# Binder variants against a bacteriocin immunity protein

The target was the bacteriocin immunity protein from *Companilactobacillus*, possibly one domain of it.

Target sequence: MRKKNRLELLNLIDDVMSDTEGTSLIPVLEAFRTKIIAGYDNGALLDKMYYNIQHISLKDRNVNSDRIYDLLQFIDKSNVWHDLGKHLVKSR

Starting binder, the first parent sequence: GPKYSSLEEMLREIEKAAEKYTKEPDFEGFKKFVEEIAESAGLPAHDVGFLNWLLKNAKIELEQGEDPEIYANILTKVAAFLKRRAAQ

Structure prediction before any mutation:
Amino acid sequence: MRKKNRLELLNLIDDVMSDTEGTSLIPVLEAFRTKIIAGYDNGALLDKMYYNIQHISLKDRNVNSDRIYDLLQFIDKSNVWHDLGKHLVKSR
Amino acid sequence: GPKYSSLEEMLREIEKAAEKYTKEPDFEGFKKFVEEIAESAGLPAHDVGFLNWLLKNAKIELEQGEDPEIYANILTKVAAFLKRRAAQ
Repeated sequence: MRKKNRLELLNLIDDVMSDTEGTSLIPVLEAFRTKIIAGYDNGALLDKMYYNIQHISLKDRNVNSDRIYDLLQFIDKSNVWHDLGKHLVKSR
Repeated sequence: GPKYSSLEEMLREIEKAAEKYTKEPDFEGFKKFVEEIAESAGLPAHDVGFLNWLLKNAKIELEQGEDPEIYANILTKVAAFLKRRAAQ
């Protein structure tokens, strides 16, 4: 992931965390945020983050931020570039 | 025209729907209800997109046997959208 895109991802995570304090989403996002800052921002990590956000959003009624959708759309955009690169290089 | 005419009416119907769909699950009826609320409130495309995303994933999780309480959880989010829009 390019540095510009990593910074935008971290900002989106911070925005969602600001809206969802005290919920079960916070420790999950903190763990992903730490990994992303350390440079672990590959497609597999992003897929796991997407799934966790999706699942927790549906199960915790206190997870309530319209910026969740911005974060998920950004992750989907990043996954499209990952999938395109995977297609061009061949599987594995 | 819009099915619901005021924020207060929509919030009352949301509260009724949370009880109704949790007790008697009906995804297609729920989806129609959420869509009618979104149309009546005049929600922008971004908010409609988010609601459609929630509905899609709720359908998948319900088909996998998830607790119908997620209907109430989604309606809490819908109510928050309406209140935020009304405050603008």

Structures and binding outcomes alike were computed, the outcomes from a model's own scoring of each interface, and none was measured.

## 1. K77E

The K77E swap, on binder helix 4, gave a variant with far lower predicted affinity, and the parent sequence was kept. Lys77 had hydrogen-bonded to the backbone of target Ser57 and Val63 and rested against Ser57. With Glu77 the model could not place the binder reliably. Reversing the charge probably cost those contacts.

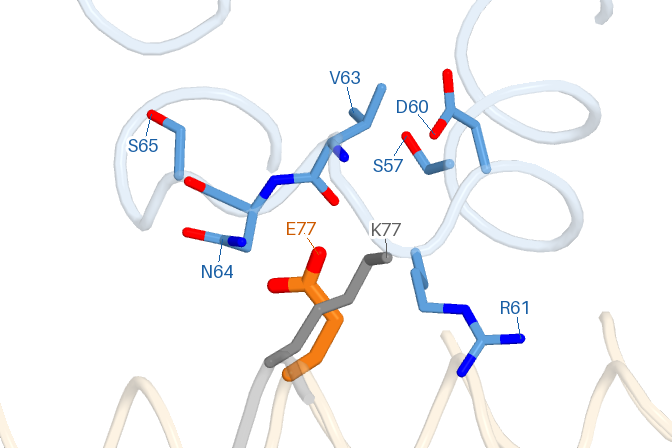
Close-up of K77E, with the old side chain gray, the new one orange and target residues including Ser57, Asp60 and Val63 blue. The close-ups each come from a single predicted structure, whose polar contacts are dashed; the text follows the consensus of the predictions, so the two can differ.

## 2. G49R

The G49R swap, on binder helix 3, gave a variant that ranked lower in predicted binding, so the parent sequence stood. Gly49 had only grazed target Tyr69, and the variant had no dependable modelled pose. A long, charged side chain was probably too bulky for a spot that had held none.

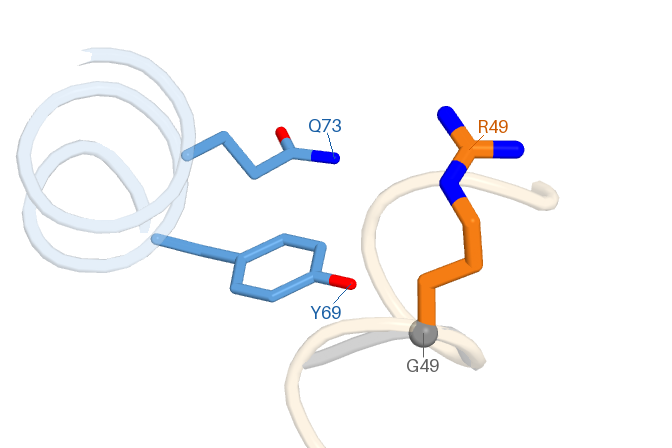
Close-up of G49R, laid onto the earlier design's pose, with target Tyr69 and Gln73.

## 3. E61D

With the E61D swap, on helix 3, predicted affinity fell sharply, and the parent sequence was retained. Binder Glu61 had hydrogen-bonded to target His55 and lain against Leu58; with Asp61 the predicted placement became unreliable. The charge was unchanged, so the shorter side chain is the likelier problem.

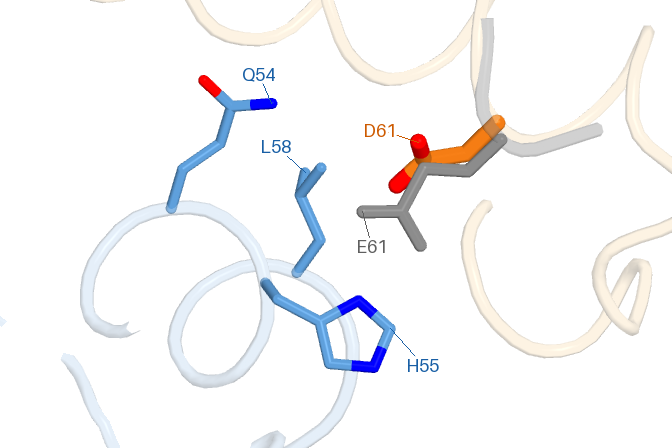
Close-up of E61D, with target Gln54, His55 and Leu58.

## 4. H46F/T76A

The H46F/T76A variant, altered on helices 3 and 4, ranked far lower in predicted binding and was not carried forward. His46 had stacked against target Tyr69 and hydrogen-bonded to Asp70, while Thr76 had only brushed Arg61 and Asn64. No trustworthy pose emerged for the pair. Phenylalanine's side chain cannot hydrogen-bond to Asp70, which may have contributed, but the two swaps were not separated.

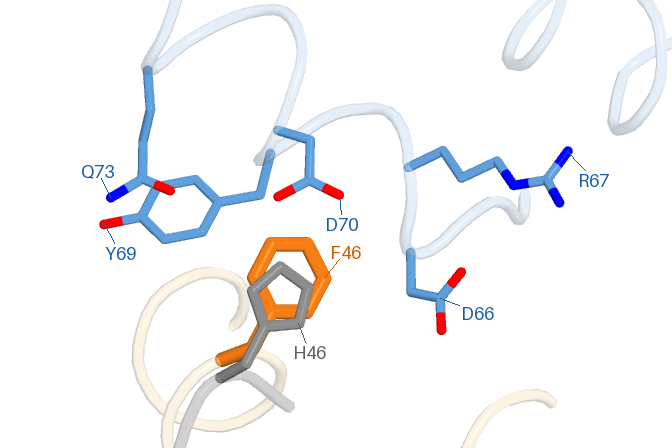
Close-up of H46F, with target Asp66, Tyr69 and Asp70 among the residues drawn.

## 5. F50Y

With the F50Y swap, on helix 3, predicted binding was improved, and this variant became the parent sequence. Phe50 had rested on target Asp66, Ile68 and Tyr69; Tyr50 kept Asp66 and Tyr69 but not Ile68. Elsewhere, Lys77 gained a hydrogen bond to the backbone of Asp60. Tyrosine's more polar ring may suit a site beside a charged aspartate, though the contacts explain the gain only partly.

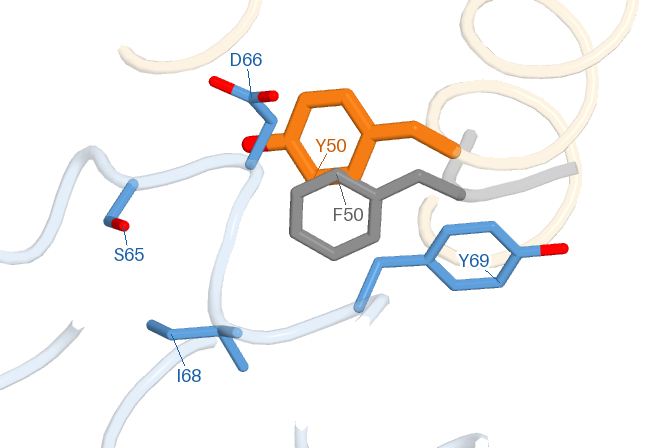
Close-up of F50Y, with target Asp66, Ile68 and Tyr69 among the residues drawn.

## 6. H46Y/E69R

The H46Y/E69R variant ranked lower in predicted binding, leaving the parent sequence in place. Tyr46 preserved both of histidine's contacts, with target Tyr69 and Asp70. On helix 4, Glu69 had formed a salt bridge with target Arg61; Arg69 made no lasting contact, and Asn73 lost its hydrogen bond to Arg61. Lys77 gained contact with Ser57. Placing like charges together at Arg61 is a plausible cause, but the swaps were tested only as a pair.

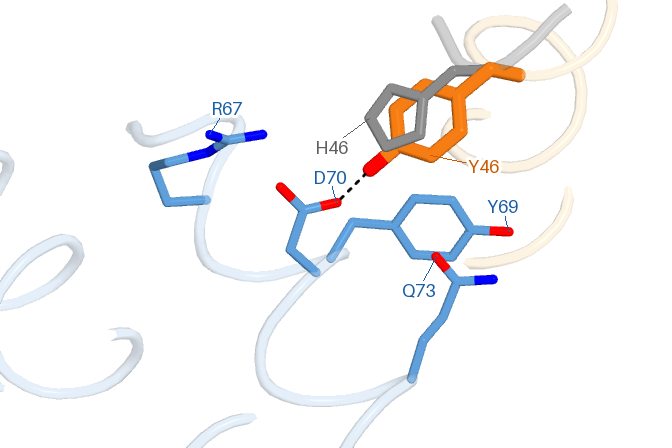
Close-up of H46Y, with target Tyr69 and Asp70 among the residues drawn.

## 7. R85A

The R85A swap, on helix 4, left predicted affinity essentially unchanged, and the variant was not adopted. Arg85 had formed a salt bridge with target Asp66, which alanine could not replace. In the new model His46 met Asp66, Tyr50 reached Ile68 and Lys77 touched Ser57. These small gains may have offset the lost charge pair.

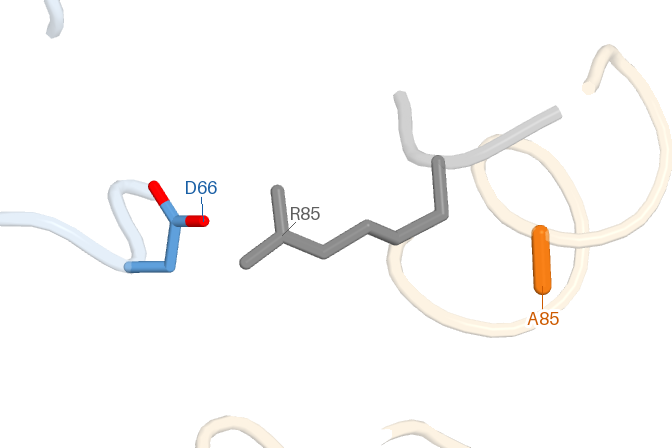
Close-up of R85A, with target Asp66.

## 8. E69R/A72L

For the E69R/A72L variant, both swaps on helix 4, predicted affinity fell steeply, and the parent sequence remained. Arg69 again gave up the salt bridge with target Arg61, and Asn73 again lost its hydrogen bond there. Leu72 lay against Arg61, which Ala72 had scarcely met, while His46 gained Asp66 and Tyr50 gained Ile68. Repulsion between arginines may have outweighed the added contact, although the share due to Leu72 is unknown.

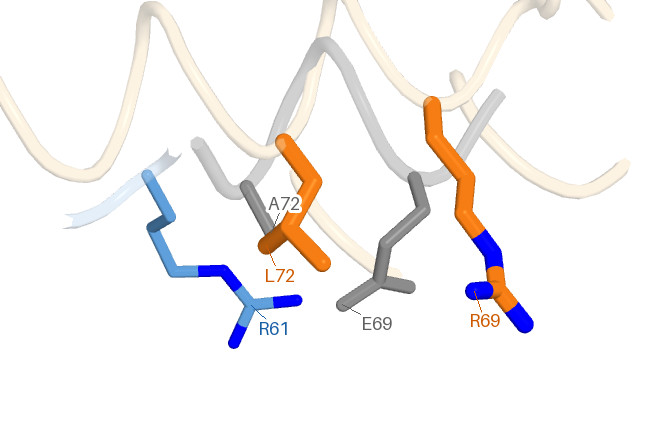
Close-up of E69R/A72L, with target Arg61.

## 9. Y50D/I74F

The Y50D/I74F variant ranked far lower in predicted binding and was set aside. Tyr50 had rested on target Asp66 and Tyr69, and Ile74, on helix 4, on Leu58. The model found no reliable pose for the pair. Asp50 would bring negative charge towards Asp66, a likely penalty, but the effect of Phe74 cannot be separated from it.

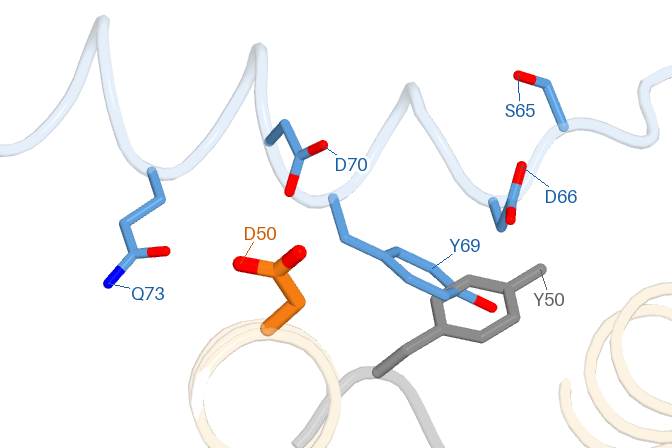
Close-up of Y50D, with target Asp66 and Tyr69 among the residues drawn.

## 10. N73T/R85K

In the N73T/R85K variant, with both swaps on helix 4, predicted binding was about the same, and the parent sequence was kept. Asn73 had hydrogen-bonded to the backbone of target Leu58 and Lys59 and also engaged Arg61; Thr73 held only the Arg61 contacts. Lys85 did not keep the salt bridge with Asp66. Lys77 gained contact with Leu58, while His46 lost Tyr69. Threonine is still polar, which may be why the Arg61 hydrogen bond survived.

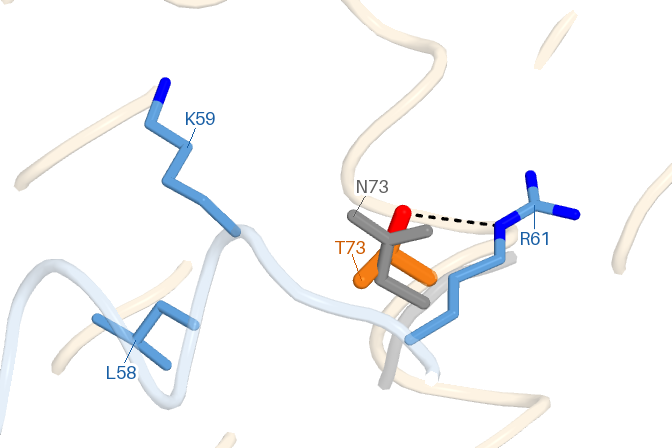
Close-up of N73T, with target Leu58, Lys59 and Arg61.

## 11. W53T

The W53T swap, on helix 3, made no clear difference to predicted affinity, so the parent sequence was unchanged. Trp53 had covered target Gln54, Tyr69 and Leu72, whereas Thr53 made only fleeting contact with Tyr50, Gln54 and Tyr69. Asn57 lost its hydrogen bond to Gln54, and Phe81 lost Asp66. His46 gained Asp66, Tyr50 gained Ile68 and Lys77 gained Ser57. Such a large loss of aromatic surface would normally be expected to cost more, and the contacts do not settle why it did not.

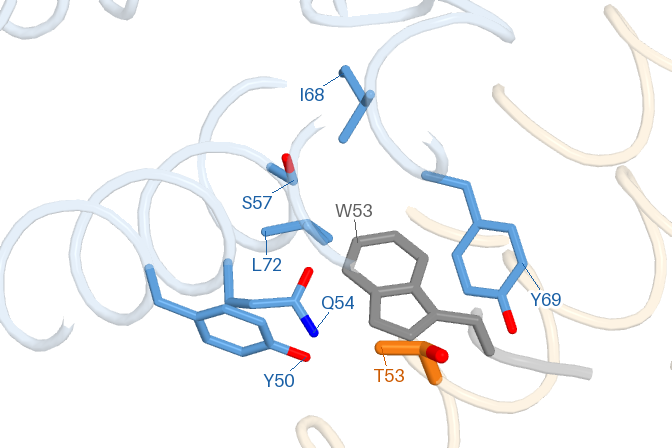
Close-up of W53T, with target Gln54, Tyr69 and Leu72 among the residues drawn.

## 12. E66V/K77V

The E66V/K77V variant showed reduced predicted binding and did not replace the parent sequence. Glu66, in the loop before helix 4, had formed a salt bridge with target Lys59; Val66 made no stable contact. Lys77 had hydrogen-bonded to the backbone of Ser57, Asp60 and Val63, but Val77 merely rested on Asn64. New contacts from His46 to Asp66, Tyr50 to Ile68 and Trp53 to Tyr50 did not compensate. Valine carries neither charge nor a polar side chain, a probable handicap at both positions, though their shares are unresolved.

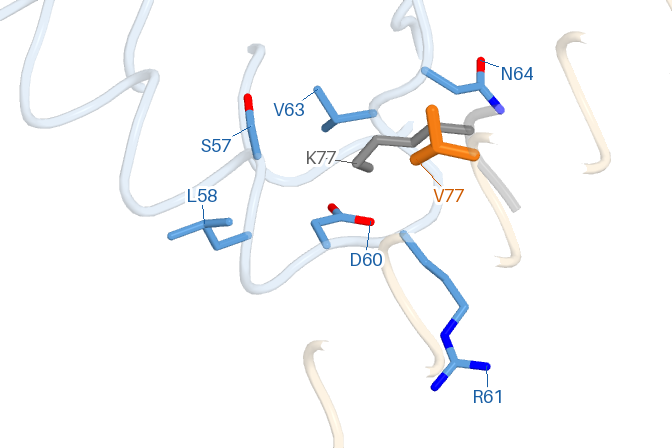
Close-up of K77V, with target Ser57, Asp60, Val63 and Asn64 among the residues drawn.

## 13. H46R/F81V

For the H46R/F81V variant, predicted affinity rose, and it became the parent sequence. His46 had touched target Tyr69 and hydrogen-bonded to Asp70. Arg46 formed salt bridges with both Asp66 and Asp70, lay against Asp66 and hydrogen-bonded to its backbone. On helix 4, Val81 lost the contact Phe81 had made with Asp66, and Lys77 lost its hydrogen bond to the backbone of Asp60. Positive charge facing two aspartates is the likeliest benefit, but the pair was not split.

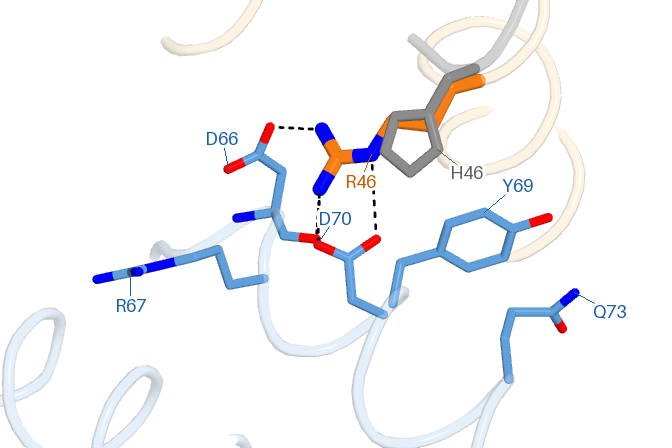
Close-up of H46R, with target Asp66, Tyr69 and Asp70 among the residues drawn.

## 14. R46H/T76D

The R46H/T76D variant ranked lower in predicted binding, and the parent sequence was retained. His46 kept contact with target Asp66 and a hydrogen bond to Asp70, but not arginine's salt bridges. Thr76 had rested on target Arg61; Asp76 formed a salt bridge with it, and its own backbone hydrogen-bonded to Asn64. The new charge pair evidently did not make up the deficit, which may reflect the loss of Arg46.

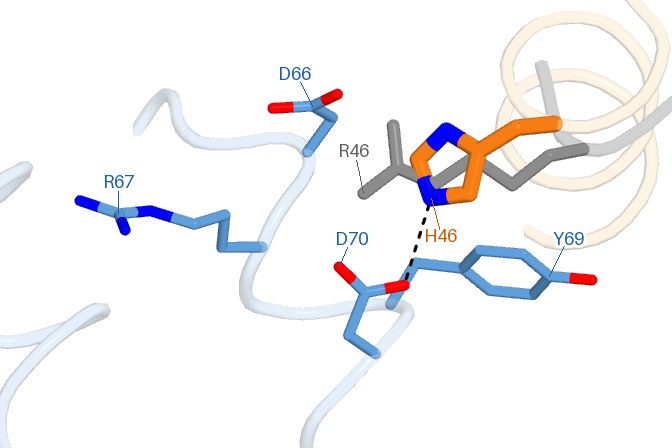
Close-up of R46H, with target Asp66 and Asp70 among the residues drawn.

## 15. N57H/I70T

With the N57H/I70T swaps, on helices 3 and 4, predicted binding was improved, and the variant became the parent sequence. Asn57 had hydrogen-bonded to target Gln54; His57 still rested on Gln54 but hydrogen-bonded to Tyr50. Ile70 had covered Leu58, whereas Thr70 hydrogen-bonded to Lys59. Glu61 gained contact with Leu58 and a salt bridge with Lys59, and Thr76 gained a hydrogen bond to Asn64. The added polar contacts may explain the rise, without showing which swap mattered more.

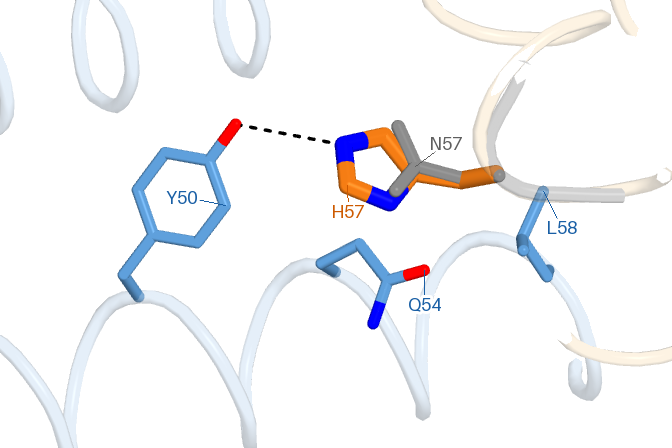
Close-up of N57H, with target Tyr50, Gln54 and Leu58.

## 16. I74M/K77G

The I74M/K77G variant, altered twice on helix 4, had far lower predicted affinity, and the parent sequence stayed. Ile74 had rested on target Leu58. Lys77 had hydrogen-bonded to the backbone of Ser57, Asp60 and Val63 and to Asn64. The modelled pose was no longer dependable. Glycine has no side chain to make lysine's contacts, a probable factor, but Met74 may also have contributed.

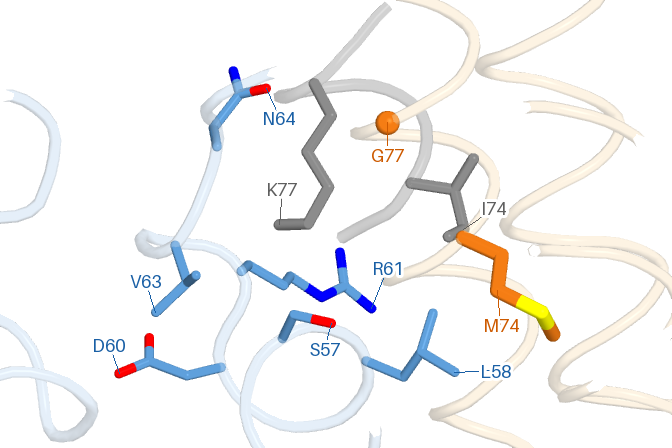
Close-up of I74M/K77G, with target Ser57, Leu58, Asp60 and Val63 among the residues drawn.

## 17. D47E/T70I

The D47E/T70I variant ranked higher in predicted binding and became the parent sequence. Asp47, on helix 3, had sat near target Asp66 despite their like charges; Glu47 remained near but also rested against it. Ile70 recovered the contact with Leu58, giving up threonine's hydrogen bond to Lys59. Trp53 gained Ile68. Arg46 lost its packing and backbone hydrogen bond at Asp66, and Glu61 lost its salt bridge with Lys59. Pairing nonpolar Ile70 with Leu58 may have helped, but the effect of Glu47 was not isolated.

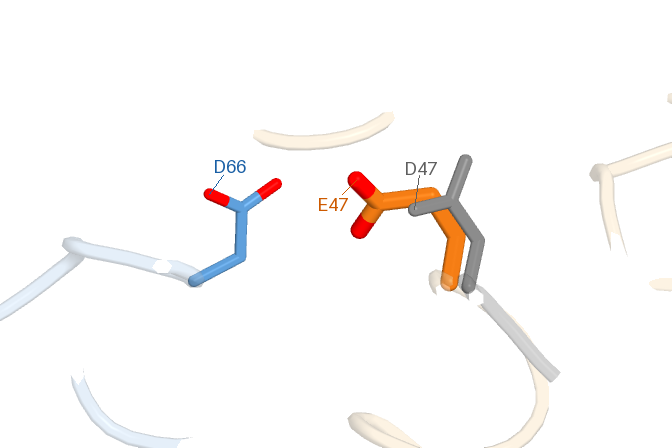
Close-up of D47E, with target Asp66.

## 18. R46V/E61R

For the R46V/E61R variant, both swaps on helix 3, predicted affinity fell sharply, and the parent sequence was kept. Arg46 had bridged target Asp66 and Asp70; Val46 only skimmed them and Tyr69. Binder Arg61 kept a hydrogen bond to His55 and contact with Leu58, but lost glutamate's hydrogen bond to Gln54. Glu47 and Tyr50 lost Asp66, and Trp53 exchanged Ile68 for Ser57. Removing the positive charge opposite two aspartates was probably costly, though the pair leaves its share uncertain.

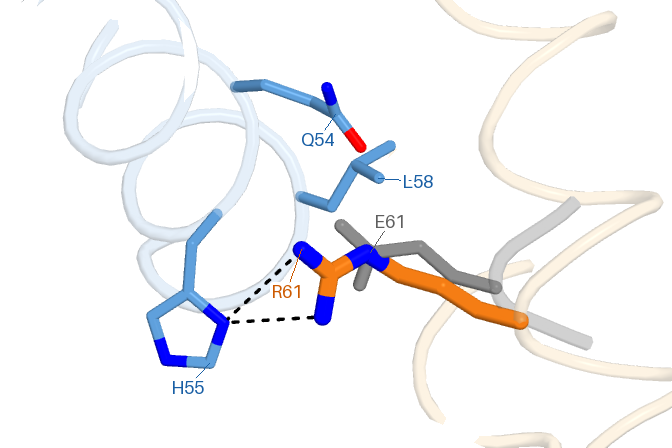
Close-up of E61R, with target Gln54, His55 and Leu58.

## Final sequence

The best design overall was the variant from section 17. It ranked far higher in predicted binding than the starting binder, from which it differed by H46R, D47E, F50Y, N57H and F81V.

Final binder sequence: GPKYSSLEEMLREIEKAAEKYTKEPDFEGFKKFVEEIAESAGLPAREVGYLNWLLKHAKIELEQGEDPEIYANILTKVAAVLKRRAAQ

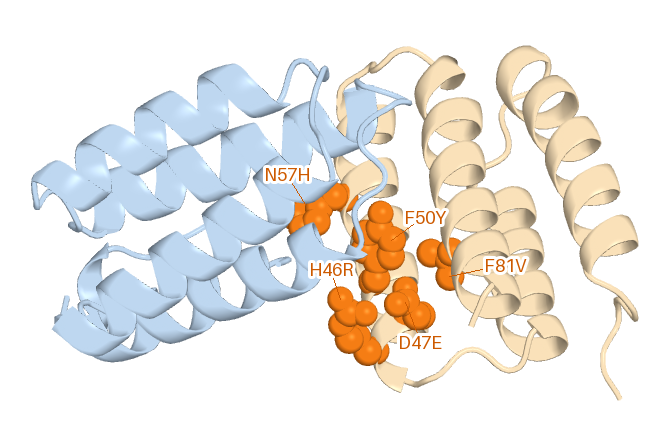
The whole final complex, with the target pale blue, the binder pale orange and the side chains that differ from the start shown as orange spheres.

## What this target wants from a binder

The predictions favor a positive side chain at binder position 46, facing target Asp66 and Asp70. Arginine was present in the best designs, and every later replacement ranked lower, though always alongside a second swap. Position 50 favors tyrosine over phenylalanine, a comparison made in isolation; aspartate there appeared only in a failed pair.

Glu61 and Lys77 look like the firmest requirements. Shortening Glu61 to aspartate or reversing the charge of Lys77 was severely damaging on its own, and the other replacements there also ranked lower, in pairs. Lysine's role is to reach the target backbone around Ser57, Asp60 and Val63.

Near target Leu58, Ile74 is best left alone, as both pairs that changed it failed. Position 70 accepted either isoleucine or threonine in improving variants. His57 and Glu47 arrived in favorable pairs, so their own value remains likely rather than shown. Glu66, opposite Lys59, is worth keeping on similar, unisolated evidence.

The predictions advise against arginine at position 69, facing target Arg61, and against bulk at Gly49. Trp53 and Arg85 were more tolerant: each could be replaced singly with little predicted change. Asn73 also tolerated threonine, alongside R85K. Phe81 seems dispensable, since its loss accompanied a gain. Overall, the predictions favor matching charge to charge and preserving side-chain reach over simply adding bulk.